Reshaping a nanobody against a bacterial Rrf2 family regulator

A phenylalanine on one of the target's helices was the landmark of this site, offering a flat, oily ring in a neighborhood of glutamines and charged side chains. The target was a bacterial Rrf2 family transcriptional regulator, and the binder was a nanobody. All structures and outcomes here came from computer prediction, and none was measured at the bench.

Target sequence: MRFSRTTEHAIRVMVFLANNKDRRFSVNQLHQRLNIPYKYLGRLMGKLATAGFVEAVLGKQGGYQIKGKLTEIFLYQIIEVVEGLDDYDRCILGFSECNDNNPCSMHKFWIKHRQAIKQMLFSTSLADLTEDPNIRF

Starting nanobody: QVQLVESGGGLVQAGGSLRLSCAASGITSSIYAMGWYRQAPGKERELVAGILIDDDFTYYADSVKGRFTISRDNAKNTVYLQMNSLKPEDTAVYYCAASLSRYGPPAYWGQGTQVTVSS

Predicted structure:
């Protein structure tokens, strides 16, 4: 199980901005600091700003800055904004309507693990991810 | 157009239990998730527990996992927080919250109910 590239980039950007919460960064500065392709960052930062997780400030000294309380911004919200959470509710074998009442062959072996992943996404905040600023992101 | 009213708070000794209730009224068919948050004096509000209405998926903050249980009454648009093995660190104002989308942030908040755990 692995995050998509879009989700990886979004989490890394949000953690970076949270660790530097009093500063603004341009798309080019984020590209340089995080080694995320410039063309993906522009669209990504737009989505995050529209959703209210970052503030976009125009002009010469502008850029993007974290917005809101770090204890109230959760992984699931970030993922929903940038690509949606459908992949985390899917049947592991890709069947529609796969549940306890209509299971696939993998369902009973996978369901506890999928629920544990969702628990992590719903309960992990940016505050949790930035508790020790010396840990890489 | 959703109203949330919390009840069940109070004073309890450490190790005790309390059950909080949150009744939702108004256009409740638009609610996709409900949850509990808490705010201790001088601290930021933090997640306690949440529940998705459509599939009953529940989730908890690590600090309360195993001690608190969120549940709901489908017929009454009411969620409950059963709080067992209470500690002084659980002292806070507890807020009910409701989300109008499956994964969206809370859109409505209650006024809060005080929980005080004495040592």
């Amino acid at each position: 199980m692995r995050f998509s590239r879009t989700t990886e980039h979004a989490i890394r950007v949000m953690v970076f901005l949270a660790n530097n919460k009093d500063r603004r960064f341009s798309v080019n500065q984020l590209h340089q600091r995080l080694n995320i392709p410039y063309k993906y960052l522009g669209r990504l930062m737009g989505k995050l700003a529209t959703a209210g997780f970052v503030e976009a400030v125009l002009g010469k000294q502008g850029g993007y800055q974290i917005k809101g309380k770090l204890t109230e911004i959760f992984l699931y919200q970030i993922i929903e904004v940038v690509e949606g959470l459908d992949d985390y509710d899917r049947c592991i074998l890709g069947f529609s309507e796969c549940n306890d009442n209509n299971p696939c062959s993998m369902h009973k072996f996978w369901i506890k693990h999928r629920q544990a992943i969702k628990q992590m996404l719903f309960s992990t905040s940016l505050a949790d991810l930035t508790e020790d600023p010396n840990i890489r992101f | 157009q959703v109203q949330l009213v919390e009840s069940g708070g109070g004073l309890v000794q450490a190790g005790g239990s309390l059950r909080l209730s949150c009744a939702a009224s108004g256009i409740t068919s638009s609610i996709y998730a409900m949850g509990w948050y808490r705010q201790a004096p001088g601290k930021e509000r933090e997640l306690v527990a949440g529940i998705l209405i459509d599939d009953d998926f529940t989730y908890y903050a690590d600090s309360v996992k195993g001690r608190f249980t969120i549940s709901r009454d489908n017929a009454k648009n009411t969620v409950y927080l059963q709080m067992n093995s209470l500690k002084p660190e659980d002292t806070a104002v507890y807020y009910c919250a409701a989300s109008l989308s499956r994964y969206g942030p809370p859109a409505y908040w209650g006024q809060g109910t005080q929980v005080t755990v004495s040592s």

Numbering runs sequentially along each chain and follows no antibody scheme. The phenylalanine was the target's F122. In the starting model, the nanobody's L52, F57 and Y59 from CDR2 gathered around it, along with Y103 from CDR3. Nearby, the binder's D55 formed a salt bridge with the target's K118. The framework contributed too, with R45 pairing with the target's E72 and L47 resting on the target's F74 and S123.

Each mutant was made from the template, meaning the best design up to that point, and compared with it. All substitutions were in the nanobody.

The first mutant combined F57Y, R102G and G104E, and predicted binding was much weaker. F57 had lain against the target's Q115, K118 and F122, while the two CDR3 residues had only grazed the surface. The mutant could not be placed reliably, so the cost of the added hydroxyl could not be separated from that of rearranging the loop's glycines and charges.

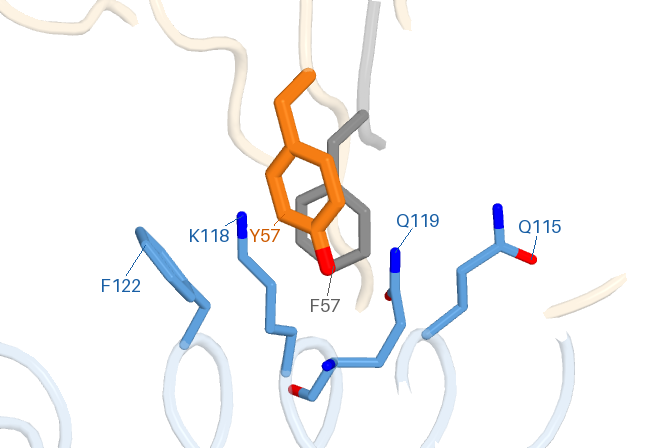
F57Y beside the target's Q115, K118, Q119 and F122, with the old side chain gray, the new one orange and target residues blue. Throughout, dashed lines are the polar contacts of just the one model drawn; the discussion ignores those that don't recur across predictions.

F57G, Y59F and Y103L together were predicted to destabilize the complex severely. All the original rings had touched the target's F122, and Y103 had also reached the target's Y76, E80 and L85 and hydrogen bonded to its D89. No trustworthy pose emerged, plausibly because so much aromatic surface went at once.

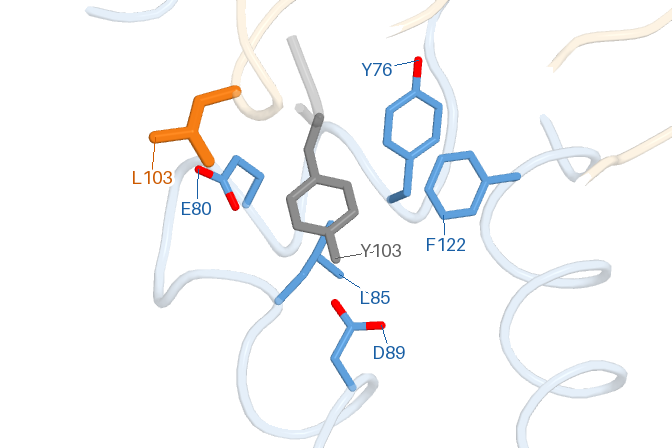
Y103L on the template's pose, near the target's Y76, E80, L85, D89 and F122.

With S99R and G104L in CDR3, the modelled interaction got weaker. S99 had made no lasting contact and G104 had just brushed the target's Y76, so lost contacts explained little. The binding mode became uncertain, perhaps because the loop could not accommodate the added bulk.

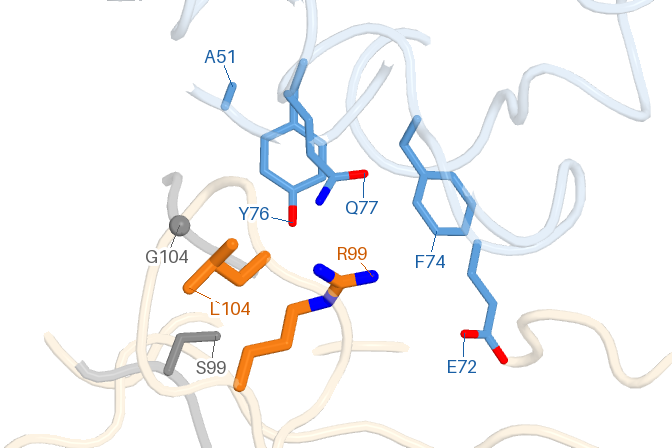
S99R and G104L with the target's A51, E72, F74, Y76 and Q77.

The CDR2 pair L52G and F57V was predicted to be very harmful. Both original side chains had covered the target's F122. Glycine has no side chain and valine has a short reach, so the ring was probably left poorly covered, although no dependable structure showed this.

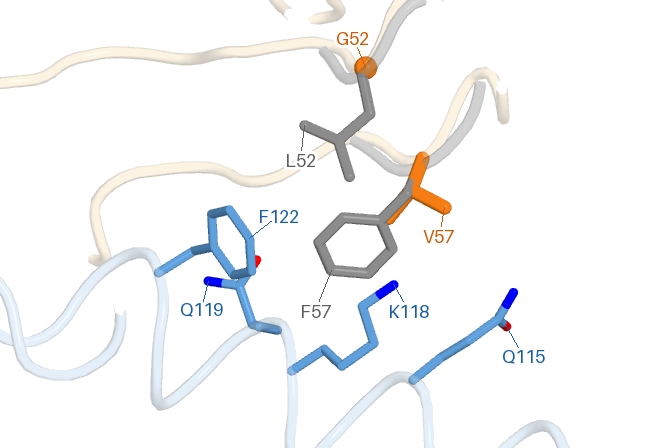
F57V and L52G on the template's pose, near the target's Q115, K118, Q119 and F122.

Next came L52W with P105V, for which predicted binding was far weaker. L52 had rested on the target's F122, and P105 had been at the fringe of its Q77. The placement was unresolved. Tryptophan may have crowded the CDR2 cluster, or losing proline may have loosened CDR3.

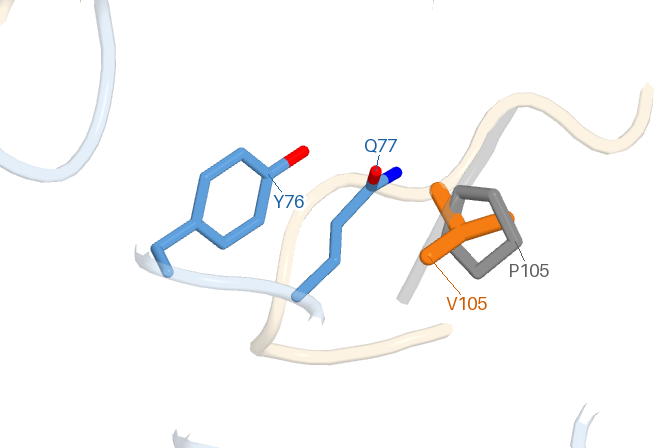
P105V on the template's pose, beside the target's Y76 and Q77.

F57D, R102V and Y103F made the modelled interaction much weaker. Aspartate put a charge where a ring had lain on the target's F122, and phenylalanine lacked the hydroxyl that Y103 could offer the target's D89. R102 had been peripheral. With no credible pose, these remained only possible causes.

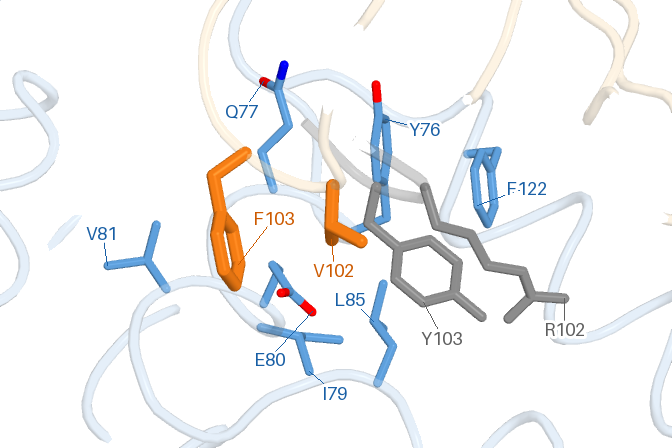
Y103F and R102V on the template's pose, near the target's Y76, E80, V81, L85 and F122.

A33N with Y103M was predicted to stabilize the complex. In CDR1, A33 had made no consistent contact, whereas the amide of N33 hydrogen bonded to the target's Y76. M103 gave up the tyrosine's contacts and settled against the target's V81, a reasonable partner for a flexible, nonpolar chain.

Elsewhere, the binder's Y37 met the target's F74, W109 met the target's E72, and the G104 backbone bonded to the target's Q77, while F57 left the target's Q115. The gain may have come from this wider reseating, and neither substitution could be credited alone. This mutant became the template.

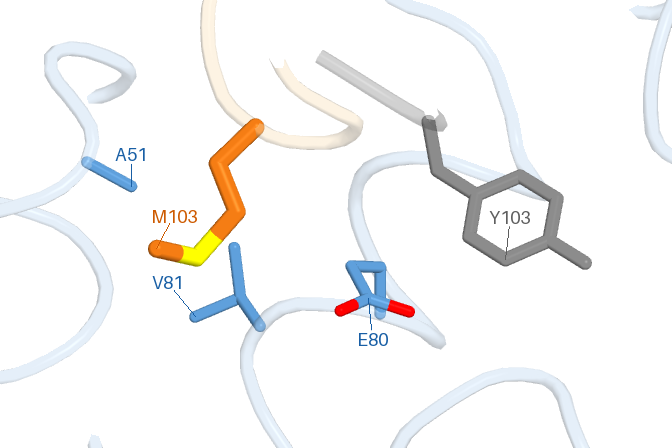
Y103M with the target's A51, E80 and V81, the old binder laid onto the new pose.

Predicted binding was much weaker for L52Y with Y59D. Both positions had been in contact with the target's F122. One became bulkier and the other short and charged, which probably suited that nonpolar ring badly, but the model settled on no clear arrangement.

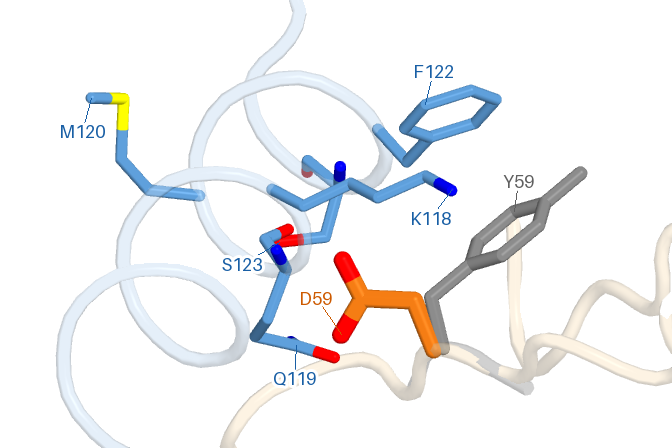
Y59D on the template's pose, near the target's K118, Q119, M120, F122 and S123.

Y32M and F57E were predicted to destabilize the complex greatly. Y32 in CDR1 had only skimmed the target's Y76, L85 and F122, while F57 had pressed on its K118 and F122. Glutamate might seem a match for that lysine, but no reliable complex appeared. The spot may have needed a ring more than a countercharge.

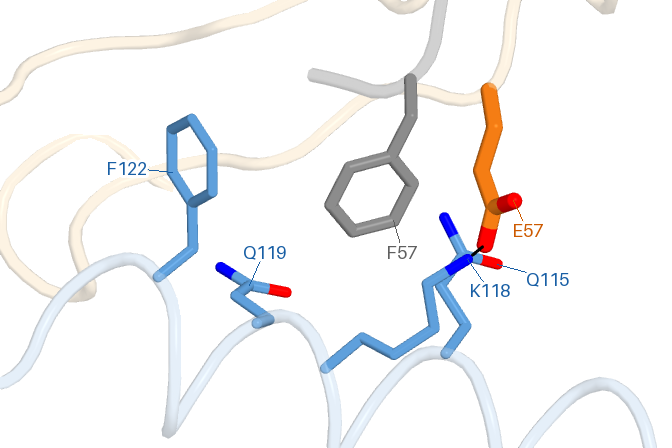
F57E beside the target's Q115, K118, Q119 and F122.

The modelled interaction got weaker with L52F, S99R and M103Y. F52 touched the target's Y76 as well as F122, Y103 lay on the target's E80 and V81, and R99 made only glancing contacts. However, the bond from N33 to the target's Y76 and the salt bridge from D55 to the target's K118 both vanished. The added nonpolar contact apparently did not repay those losses.

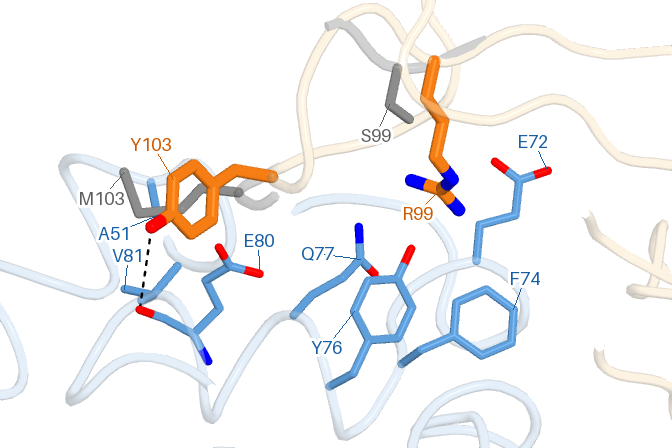
M103Y and S99R with the target's A51, E72, F74, Y76, Q77, E80 and V81.

Y32W with T58R was predicted to be harmless, with no clear benefit. The larger W32 made firm contact with the target's Y76, while R58 in CDR2, like the threonine before it, hardly reached the target's Q119. M103 picked up the target's E80, but N33 lost its hydrogen bond and Y37 left the target's F74. These shifts seemed to cancel, and the template was kept.

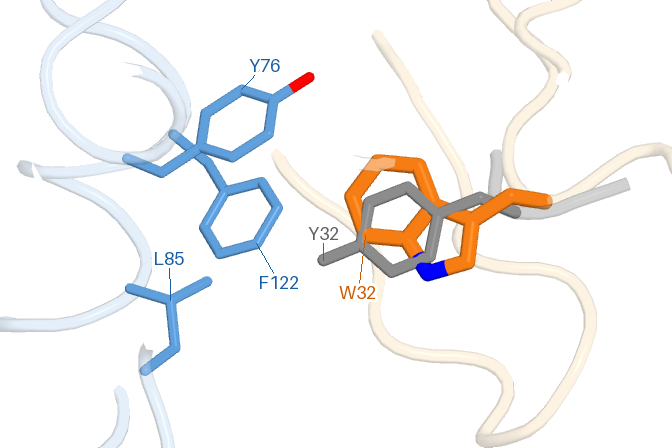
Y32W beside the target's Y76, L85 and F122.

For F57D with G104R, predicted binding was far weaker. F57 had covered the target's K118 and F122, and the G104 backbone had bonded to its Q77. Both patches were therefore at risk, since replacing glycine can restrict a loop's shape, and the mutant had no convincing pose.

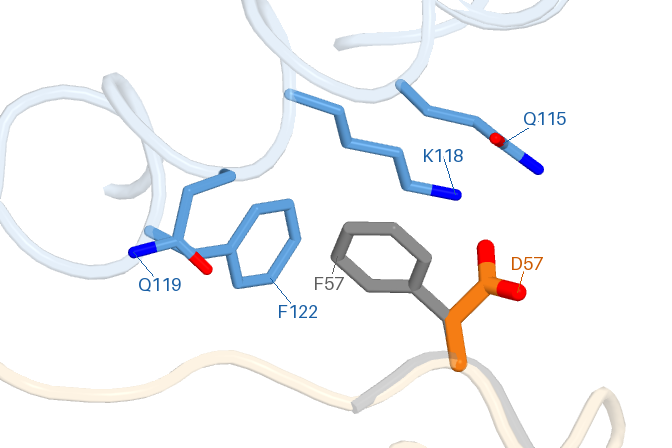
F57D on the template's pose, near the target's Q115, K118, Q119 and F122.

D55E, F57L and Y59F were predicted to be harmful. E55 kept the salt bridge to the target's K118 but came close to the like charge of its D89. L57 touched the target's Q115, K118 and Q119 but no longer F122, while F59 lay on the target's Q119, F122 and S123.

The backbone bond to the target's Q119 passed from the binder's Y60 to T58. R102 gained the target's L85 and a salt bridge to D89, and W109 lost the target's E72. Charge repulsion and the missing ring at 57 may have outweighed the new contacts.

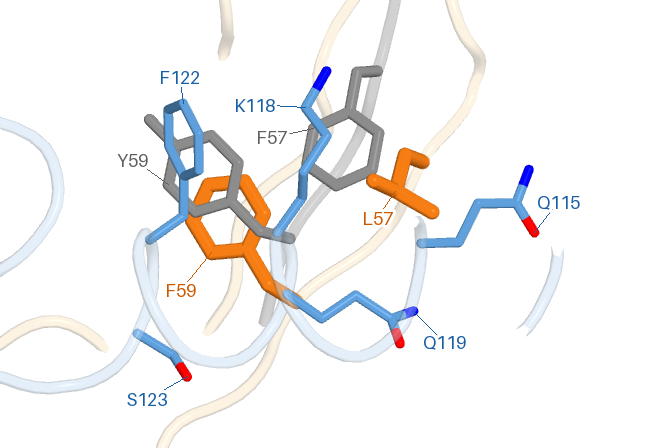
F57L and Y59F with the target's Q115, K118, Q119, F122 and S123.

R102D and G104P made the modelled interaction far weaker. In this template, R102 lay against the target's E80 and formed a salt bridge with it, so aspartate would have faced a like charge. Proline, stiff and without a backbone NH, could have upset the bond from position 104 to the target's Q77. The pose was too uncertain to confirm either idea.

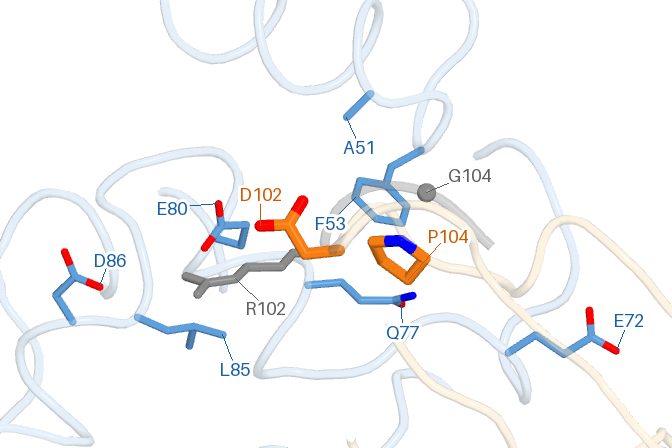
R102D and G104P on the template's pose, with target residues including E72, Q77, E80 and D86.

With S99R, R102P and M103Y, predicted binding was stronger. R99 hydrogen bonded to the backbone of the target's E72, which the short serine had not reached. P102 gave up the salt bridge but stayed against the target's E80 and made a backbone bond to its Q77. Y103 spread over the target's A51, E80 and V81, and F57 added the target's Q119.

S99R and M103Y had also appeared in the weaker L52F mutant, so the difference lay in keeping L52, adding P102, or both. This mutant took over as the template.

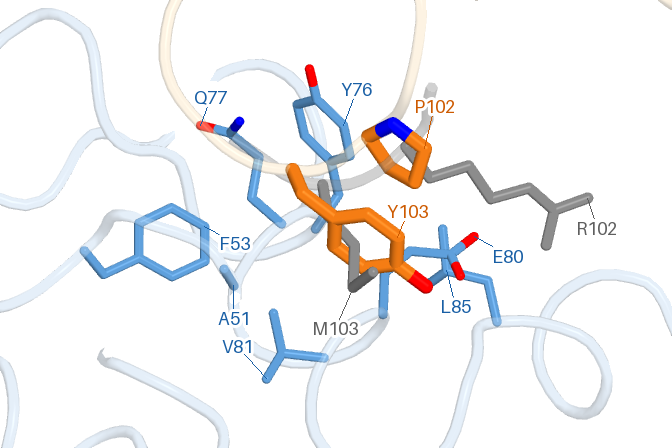
R102P and M103Y with target residues including A51, Q77, E80 and V81.

Y59I, R99G and Y103D were predicted to be highly destabilizing. They removed the ring on the target's Q119 and F122, the side chain bonding to its E72, and the ring over its A51, E80 and V81. No secure placement was found, and an aspartate beside the target's E80 may have added repulsion.

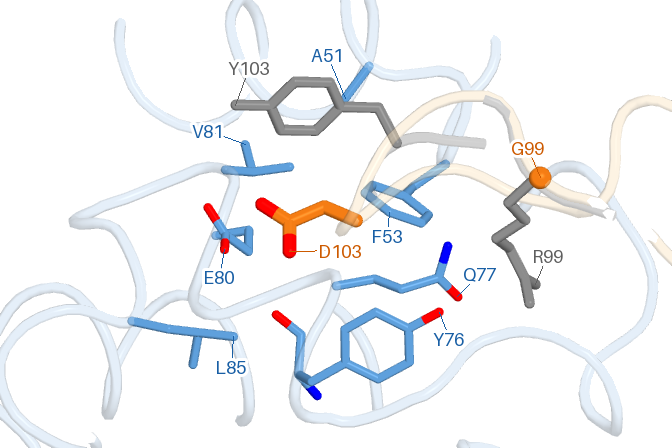
Y103D and R99G on the template's pose, with target residues including A51, Y76, E80 and V81.

N33D, Y59W and Y103F gave much weaker predicted binding, although each resembled the residue it replaced. Aspartate could no longer donate a hydrogen bond to the target's Y76, tryptophan needed more room by its F122, and phenylalanine lacked a hydroxyl near its E80. Without a reliable pose, the cause stayed open.

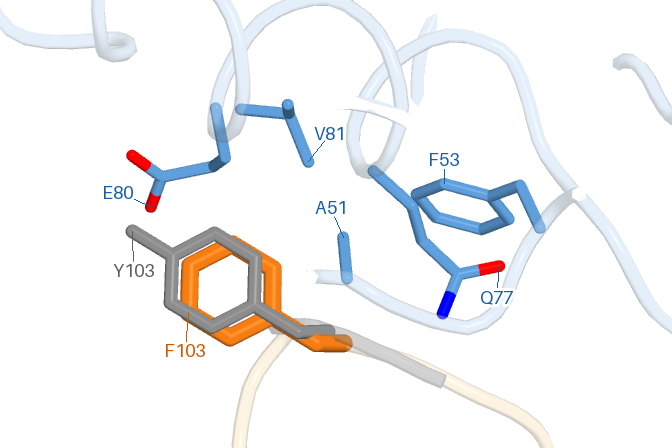
Y103F beside the target's A51, F53, Q77, E80 and V81.

P102R with P106V was predicted to be helpful. The restored arginine again formed a salt bridge with the target's E80. The backbone bond from position 102 to the target's Q77 disappeared, but Y103 now bonded to that glutamine through its own backbone and lay against it. P106 had grazed the target's E72 and V106 made no stable contact, so any effect of the valine was presumably through loop shape. Both substitutions were kept.

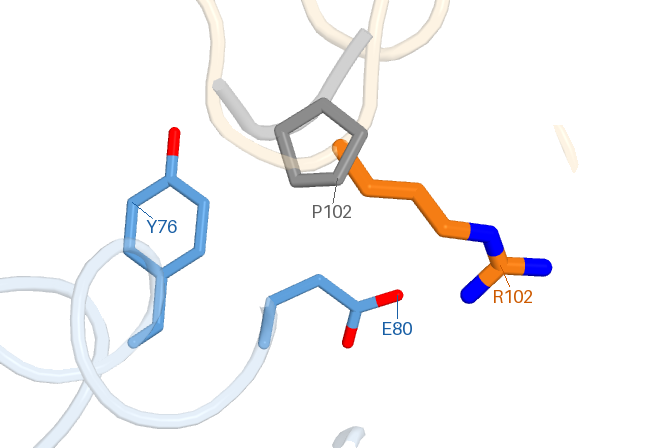
P102R beside the target's Y76 and E80.

That mutant was the best design overall, with predicted binding far stronger than at the start and a confidently modelled interface. Positions 102 and 103 had returned to their original residues, leaving A33N, S99R and P106V as the net substitutions.

Final nanobody: QVQLVESGGGLVQAGGSLRLSCAASGITSSIYNMGWYRQAPGKERELVAGILIDDDFTYYADSVKGRFTISRDNAKNTVYLQMNSLKPEDTAVYYCAARLSRYGPVAYWGQGTQVTVSS

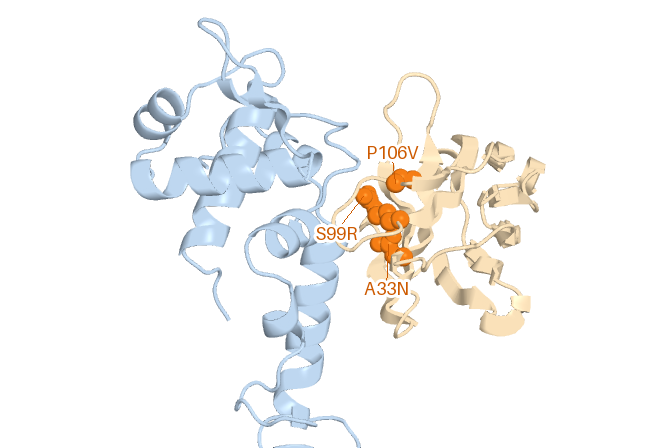
The final complex, with the target pale blue, the binder pale orange and side chains that differ from the start as orange spheres.

The predictions favored a close nonpolar cover over the target's F122, supplied by the binder's L52, F57 and Y59 and joined by Y32. Around it, they favored D55 paired with the target's K118 and the Y60 backbone bonded to the target's Q119. The framework held the target's F74 with Y37 and L47, and its E72 with R45 and W109.

On the neighboring helix, the predictions favored hydrogen bonding side chains, N33 and R99, facing the target's Y76, with R99 also reaching the backbone of the target's E72. They favored arginine at 102 against the target's E80, tyrosine at 103 over the target's A51 and V81, and glycine at 104, with the backbone at 103 and 104 bonded to the target's Q77.

What the predictions disfavored was resizing the residues around the target's F122, replacing the binder's G104, and adding acidic side chains near that ring or the target's E80. Because every mutant carried several substitutions, those warnings described recurring patterns and did not isolate the effect of any one residue.